Researcher: The target is a bacterial nucleotidyltransferase substrate binding protein of the HI0074 family, with this sequence: MTEAQLNLTPLQNAIARLDEGLARYRRDTTDDQIRDGLIQRFEFTYEICHKTLKRYLRAISPTPAEYDHMAFADLIRSANEHGLLRGDWPVWRGWREMRGRTSRAYDEVIALEVVMGIPNFLAEARFLSEQLQRRETGRGGEGEGKTHHEPLPGAKS

The starting design is a 66-residue minibinder: MTPDERQRERWKADFIRLHHQIKAAKAEAGKGSPAGARAAKRLTRKQSETLLAHFELFDKVIREKQ

In silico complex, binder last:
């Protein structure tokens, strides 16, 4: 399988929309339509984080097929080993539980618990996006040589 | 747990408790209770203040990490 080009635009757009939704909710925390929209943006951003993370780790793996059926906990542990996430499995298990609860009819208590967790999730999503951007910039820069700002004393070029 | 993390958990618990109290007050308002209607409005304002305080504490923690 050829290495797939990692497009970070969907993740970056999802993060921006989640941030906008949170800012809007802060201006009117009594509006349940704004809250529902914010939760929907959390759901979407969570799914994009998962898909993008899996795609990246698969692309750099010598054994890509292992990621096709990898348990989510193992995916998170692999991501931590690569320095892509600040949160460990217990933290991501919490967000997975939040995501799972949003898909079981909107209970208002569950919705409120979710929105309280969104700022922390948003921070993690930003960290992941930043880490992936750095790695893709390095990959896209293949063939970029090290350059010295000044020649070393006594060196012949 | 840091003092800020403990405070956030306290506000989360308060937020959920207020939600249940608001639901009860709205039920009384639906029965025509003016006291229920006043309580629902007051508690809703307090819940919003609690949620915003939670968000503000998180913003403070993020700034201090930078």
């Amino acid at each position: 399988m050829t290495e797939a080009q990692l497009n970070l635009t969907p993740l970056q757009n999802a993060i921006a929309r989640l941030d906008e939704g949170l800012a809007r909710y802060r201006r009117d925390t009594t509006d349940d339509q704004i809250r529902d929209g914010l939760i929907q943006r959390f759901e979407f951003t969570y799914e994009i984080c998962h898909k993008t993370l899996k795609r990246y780790l698969r692309a750099i793996s010598p054994t890509p097929a292992e990621y096709d059926h990898m348990a989510f906990a193992d995916l998170i542990r692999s991501a931590n080993e690569h320095g892509l996430l600040r949160g460990d499995w217990p933290v991501w298990r919490g967000w997975r539980e939040m995501r799972g609860r949003t898909s079981r009819a909107y209970d208002e208590v569950i919705a409120l618990e979710v929105v309280m967790g969104i700022p922390n999730f948003l921070a993690e999503a930003r960290f992941l996006s930043e880490q992936l951007q750095r790695r893709e910039t390095g990959r896209g820069g293949e063939g970029e040589g090290k350059t010295h700002h000044e020649p070393l004393p006594g060196a012949k070029s | 747990m840091t003092p800020d993390e403990r405070q956030r958990e306290r506000w989360k618990a308060d937020f959920i408790r207020l939600h249940h109290q608001i639901k009860a007050a709205k039920a009384e308002a639906g029965k025509g209770s003016p006291a229920g209607a006043r309580a629902a409005k007051r508690l809703t304002r307090k819940q919003s203040e609690t949620l915003l305080a939670h968000f503000e504490l998180f913003d403070k923690v993020i700034r201090e990490k930078q």

Where does it sit?

Modeller: On a mostly helical site. The binder's first helix lies against target Glu108, Val109, Leu112, Glu113 and Met116. Its second covers target Leu22, Tyr25, Arg26, Pro119, Asn120 and the loop residue Thr29, and also reaches Met116. Every structure and effect discussed here is predicted, and none comes from measurement.

Researcher: Is this binder improved by His19→Ile?

Modeller: It appears not; predicted binding worsens. His19, on the binder's first helix, rests against target Glu108, Val109 and Leu112. The mutant cannot be placed reliably, so its contacts are unknown. Possibly a polar ring suits the neighbourhood of Glu108 better than a branched hydrocarbon does.

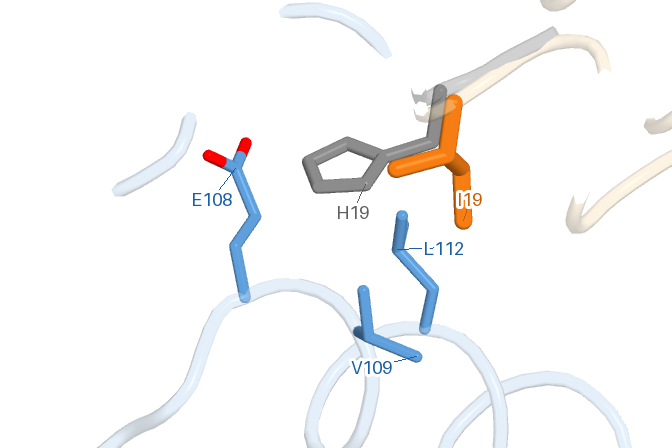
His19→Ile, laid onto the earlier pose, with the old side chain gray, the new one orange, and target Glu108, Val109 and Leu112 blue. The close-ups each come from a single predicted structure, whose polar contacts are dashed; the description keeps to bonds found in a majority of the models.

Researcher: What is the expected affinity change for the Ile16→Ser mutant?

Modeller: None to speak of, so the starting design remains the current lead. Ile16, on the first helix, contacts target Val109 and Glu113, whereas serine only grazes Val109. The binder shifts, bringing its Trp11 onto target Met116 and its Leu51 onto target Leu112, which may offset the loss.

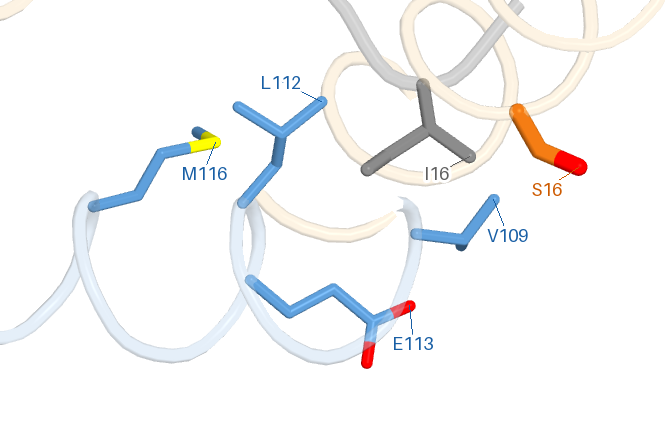
Ile16→Ser beside target Val109, Leu112, Glu113 and Met116.

Researcher: What happens to binding if we go with Phe15→Val?

Modeller: It is predicted to improve greatly, and this mutant becomes the current lead. Both side chains reach from the first helix to target Leu112 and Met116. Since the partners are the same, I infer a matter of fit: compact valine may sit against this hydrophobic patch more comfortably than a bulky ring.

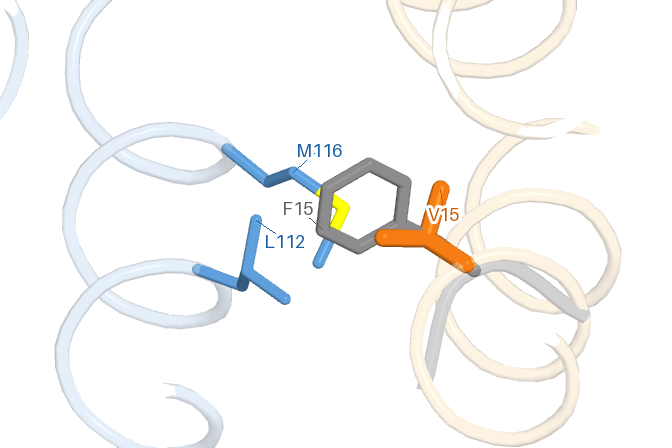
Phe15→Val with target Leu112 and Met116.

Researcher: How is the thermodynamic favourability of binding affected by Ile16→Asp?

Modeller: It goes down sharply in the prediction. In the current lead, Ile16 touches target Val109, Leu112 and Glu113. Aspartate keeps only Glu113, putting two negative charges together, although binder Lys12 now meets that glutamate too. Serine was tolerated, albeit in the starting design, so repulsion is a likelier cause than lost bulk alone.

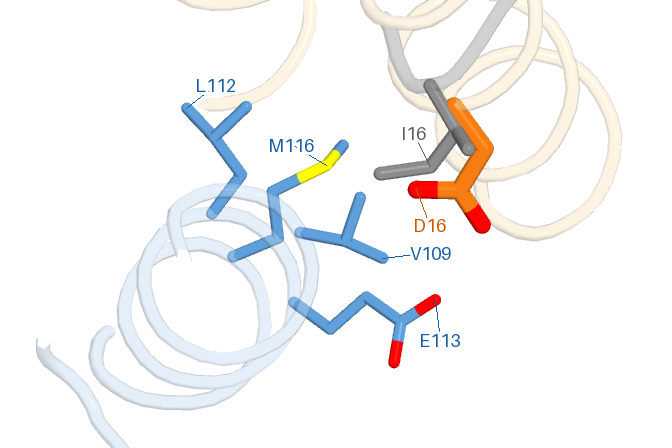
Ile16→Asp near target Val109, Leu112, Glu113 and Met116.

Researcher: How should Arg8→Pro be ranked against the current lead in binding the target?

Modeller: Below it, by prediction. Neither residue makes a lasting target contact. Elsewhere, target Met116 gains binder Ile16 and loses its packing with binder His54. Proline lacks a backbone amide hydrogen and restricts the backbone, so it may disturb the first helix, where it sits.

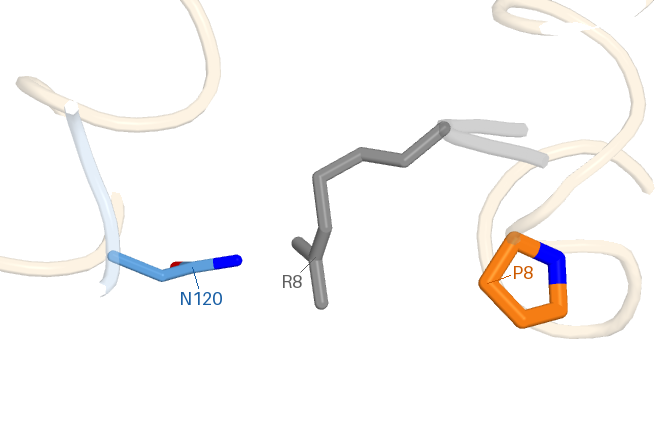
Arg8→Pro, shown with target Asn120.

Researcher: Is the binder improved by Ser48→Asn?

Modeller: It appears not; computed binding is weaker. Ser48, on the second helix, hydrogen-bonds to target Thr29, and so does asparagine. Binder Ile62 even gains a contact with target Ala123, so the contacts don't explain the decline.

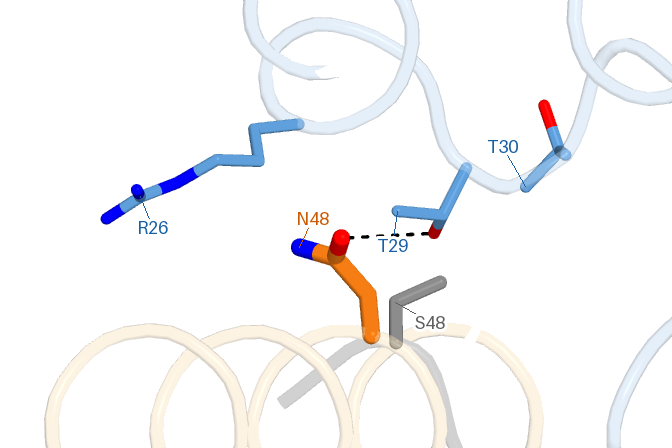
Ser48→Asn beside target Arg26, Thr29 and Thr30.

Researcher: What affinity change is expected for Leu51→Ala?

Modeller: A large decrease. Leu51, on the second helix, spans target Thr29 and Met116, while alanine reaches only Met116. The short side chain probably leaves a gap between these two parts of the site. New contacts from binder Lys12 to target Glu113, and binder Phe55 to target Met116, do not make up for it.

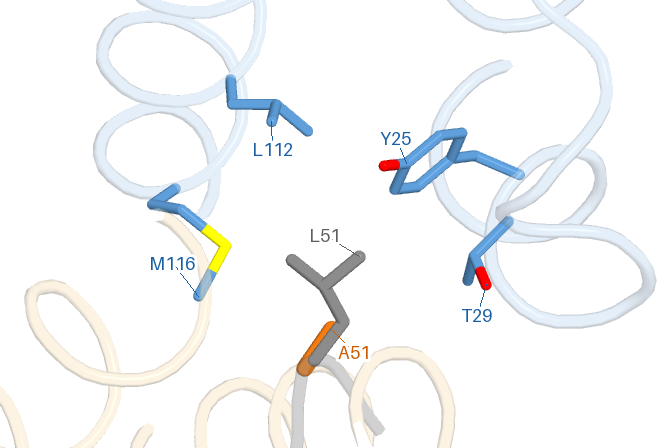
Leu51→Ala among target Tyr25, Thr29, Leu112 and Met116.

Researcher: What happens to binding with Arg8→Ile?

Modeller: It improves in the model, and Ile8 joins Val15 in the current lead. Like arginine, isoleucine has no stable target contact here. Binder Ile16 gains target Met116, and binder Ile62 gains target Pro119 and Ala123, while binder His54 loses its hydrogen bond to the Met116 backbone. The benefit seems indirect, perhaps through how the first helix settles, which would also fit the proline result.

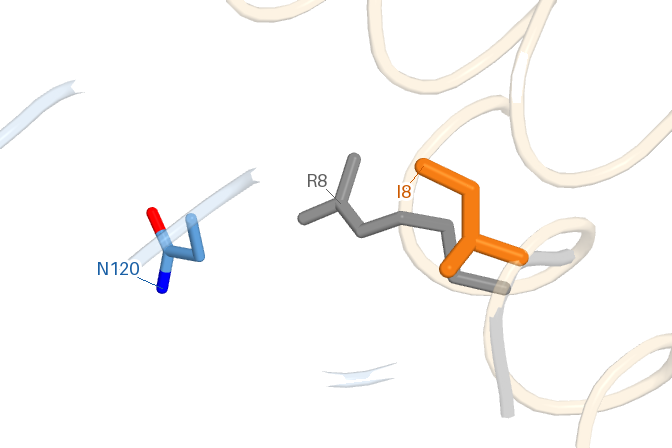
Arg8→Ile, shown with target Asn120.

Researcher: How does Ala53→Lys affect the favourability of binding?

Modeller: It is essentially unaffected in the prediction, so alanine stays. Neither side chain at this second-helix position holds a contact with the target, and the added charge presumably remains in solvent.

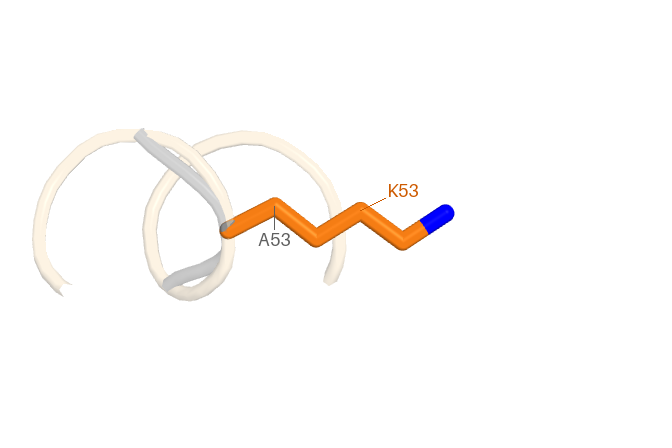
Ala53→Lys, with no target residue near enough to draw.

Researcher: Where should Phe55→Trp rank against the current lead?

Modeller: Below it in predicted binding. Phe55, on the second helix, nestles among target Leu22, Tyr25, Arg26 and Pro119. Tryptophan keeps these, adds target Thr29 and Val115, and makes a backbone hydrogen bond to Arg26. Those gains don't account for a worse result, though the larger ring may fit with some strain. Touching more of the target is not necessarily better.

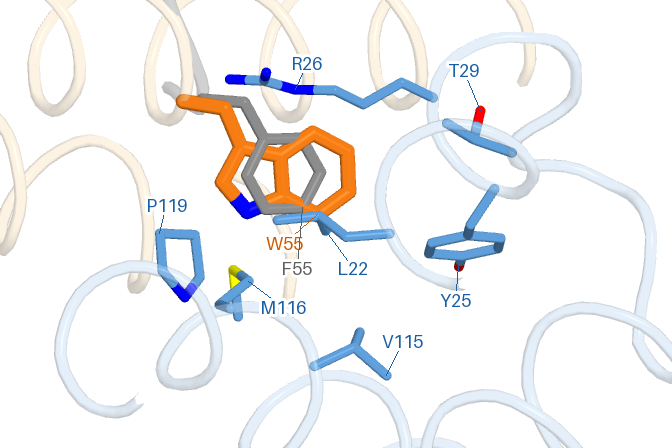
Phe55→Trp among target residues including Leu22, Tyr25, Arg26 and Pro119.

Researcher: Is the current lead improved by the reversal Val15→Phe?

Modeller: It appears not; modelled binding becomes far worse. Phenylalanine keeps target Leu112 and Met116 and adds Tyr25, but the binder moves. Its Ile16 leaves target Met116, and target Thr29 loses both the hydrogen bond from binder Ser48 and the packing of binder Leu51. This supports the idea that bulk at position 15 unseats other parts of the interface.

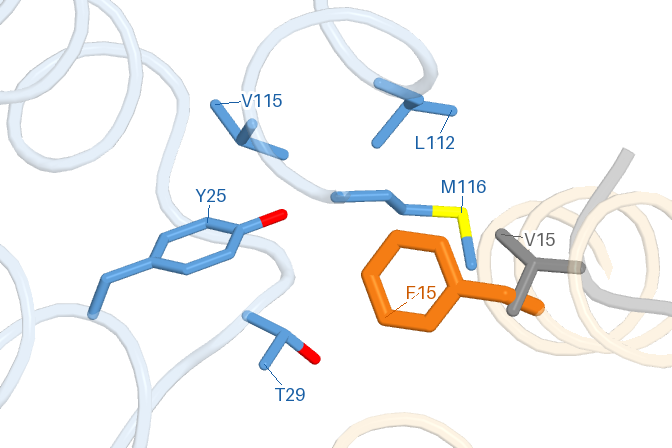
Val15→Phe with target Tyr25, Thr29, Leu112, Val115 and Met116.

Researcher: What is the expected affinity change for Lys12→Ala?

Modeller: Next to none, and lysine is kept. Either residue at this first-helix position leans on target Met116, suggesting that lysine's charged tip contributes little. Binder Phe55 also picks up target Val115, without evident benefit.

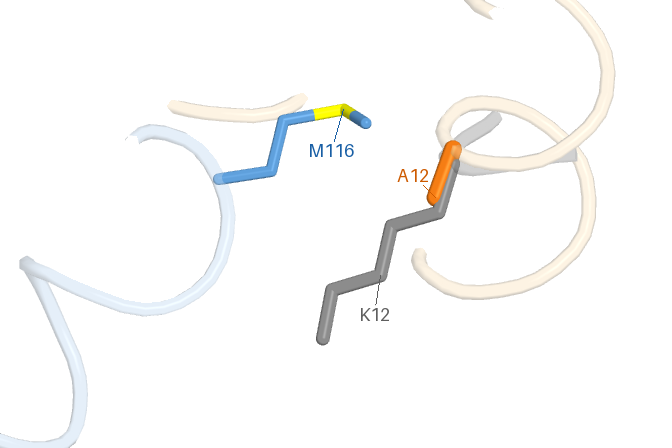
Lys12→Ala beside target Met116.

Researcher: What happens to binding if we choose Leu52→Asp?

Modeller: Nothing really; it is predicted to be roughly unchanged, so leucine stays. Leu52, on the second helix, lies against target Arg26, and aspartate makes a salt bridge there instead. The binder repositions: its His19 hydrogen-bonds to target Glu108, and its Ile22 and Lys23 reach target Thr30. Meanwhile binder Val15 loses target Leu112, and binder Ile16 loses target Val109 and Met116. The gains and losses plausibly cancel.

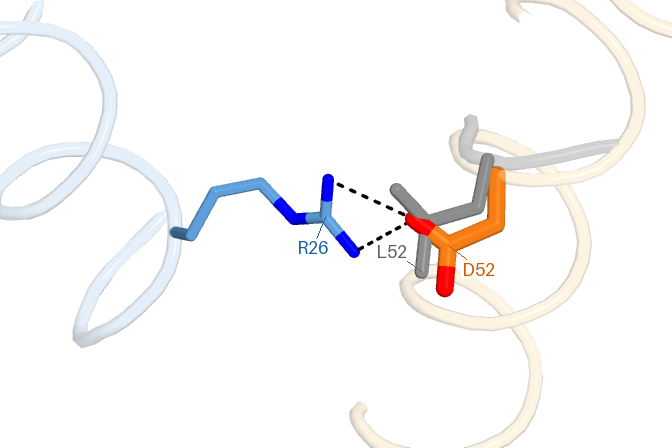
Leu52→Asp beside target Arg26, with the old binder laid onto the new pose.

Researcher: How is the thermodynamic favourability of binding affected by Leu51→Glu?

Modeller: It is computed to be about the same, and the change is not carried forward. Glutamate keeps leucine's contacts with target Thr29 and Met116, and both touches and hydrogen-bonds to target Tyr25. Binder Leu52 also gains Thr29. Taken with the alanine mutant, this suggests that position 51 needs reach more than a purely hydrophobic side chain.

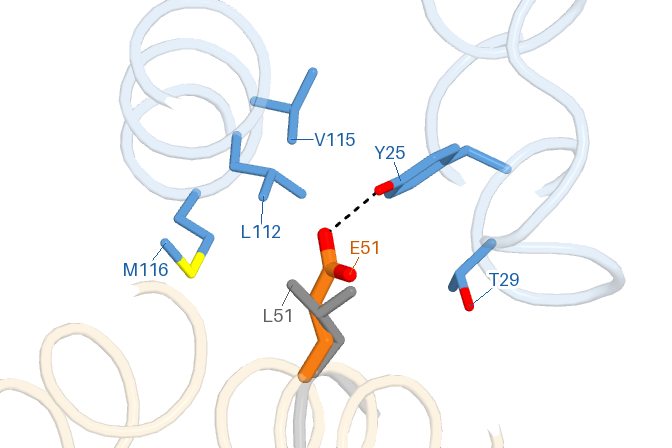
Leu51→Glu among target Tyr25, Thr29, Leu112, Val115 and Met116.

Researcher: How should His54→Phe be ranked against the current lead?

Modeller: Level with it in predicted binding, so histidine remains. Both rings rest on target Met116 from the second helix. Histidine already lacks its earlier hydrogen bond in the current lead, so phenylalanine may simply supply equivalent packing.

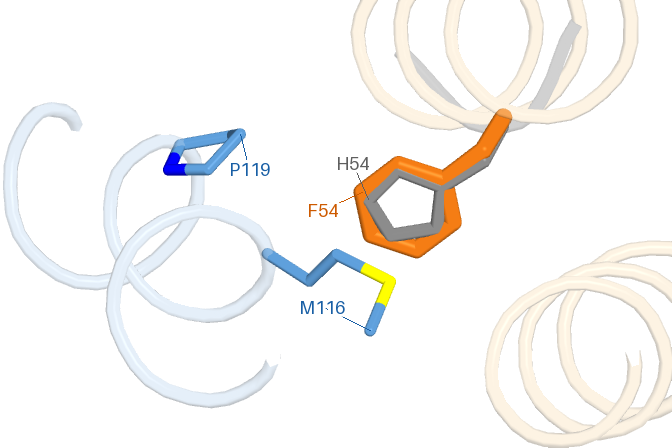
His54→Phe near target Met116 and Pro119.

Researcher: Is the binder improved by Phe58→Thr?

Modeller: It appears so; predicted binding strengthens, and this becomes the current lead. Phe58, on the second helix, lies against target Pro119 and Asn120, which threonine only brushes. Binder Phe55 gains target Val115 and binder Ile62 gains Asn120, while binder Ile16 loses target Met116. Removing the ring may let its neighbours settle closer, since threonine itself offers little contact.

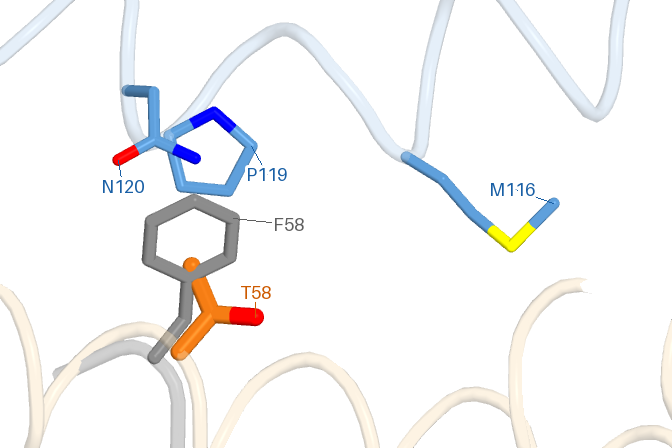
Phe58→Thr with target Met116, Pro119 and Asn120.

Researcher: What affinity change is expected for His54→Met?

Modeller: None of note, so the current lead stands. Methionine contacts target Met116 as histidine does. Binder Ile16 regains Met116, while binder Phe55 loses target Val115. A flexible chain apparently serves as well as a ring here.

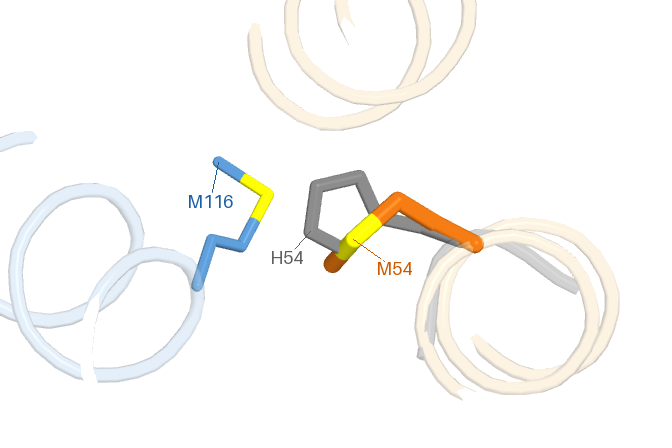
His54→Met beside target Met116.

Researcher: Which design ranks highest overall?

Modeller: The Arg8→Ile/Phe15→Val/Phe58→Thr mutant, which has a confidently modelled interface and is predicted to bind far better than the start. Its sequence is: MTPDERQIERWKADVIRLHHQIKAAKAEAGKGSPAGARAAKRLTRKQSETLLAHFELTDKVIREKQ

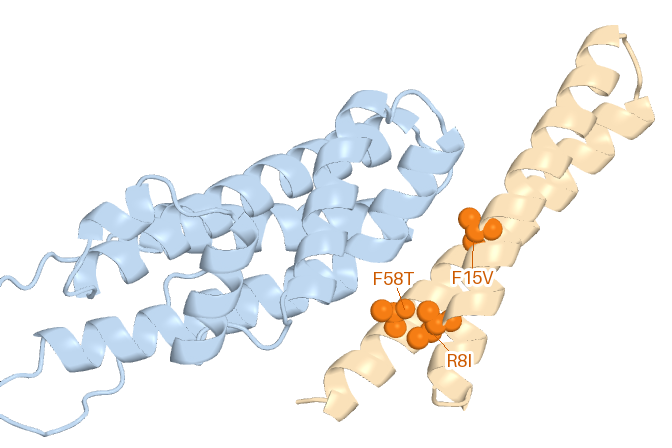
The whole final complex, with the target pale blue, the binder pale orange, and the side chains of Arg8→Ile/Phe15→Val/Phe58→Thr as orange spheres.

Researcher: What does this target want from a binder?

Modeller: The predictions favor well-sized side chains on both helices. On the first, that means compact valine at 15 against target Leu112 and Met116, an uncharged residue at 16 near target Glu113, and histidine at 19 beside target Glu108 and Val109. Isoleucine at 8 seems to help indirectly.

On the second helix, they favor serine at 48 hydrogen-bonding to target Thr29, a side chain at 51 long enough to span target Thr29 and Met116, phenylalanine at 55 among target Leu22, Tyr25, Arg26 and Pro119, and the smaller threonine at 58. Binder Asp59 forms a salt bridge with target Arg26, and binder Ile62 covers target Pro119, Asn120 and Ala123, though no mutant tests either. Binder positions 12, 52, 53 and 54 tolerate the alternatives tried.

They disfavor proline at 8, negative charge at 16, isoleucine at 19, asparagine at 48 and trimming 51 to alanine. They also disfavor excess aromatic bulk, meaning phenylalanine at 15 or 58 and tryptophan at 55, even when the larger ring touches more of the target.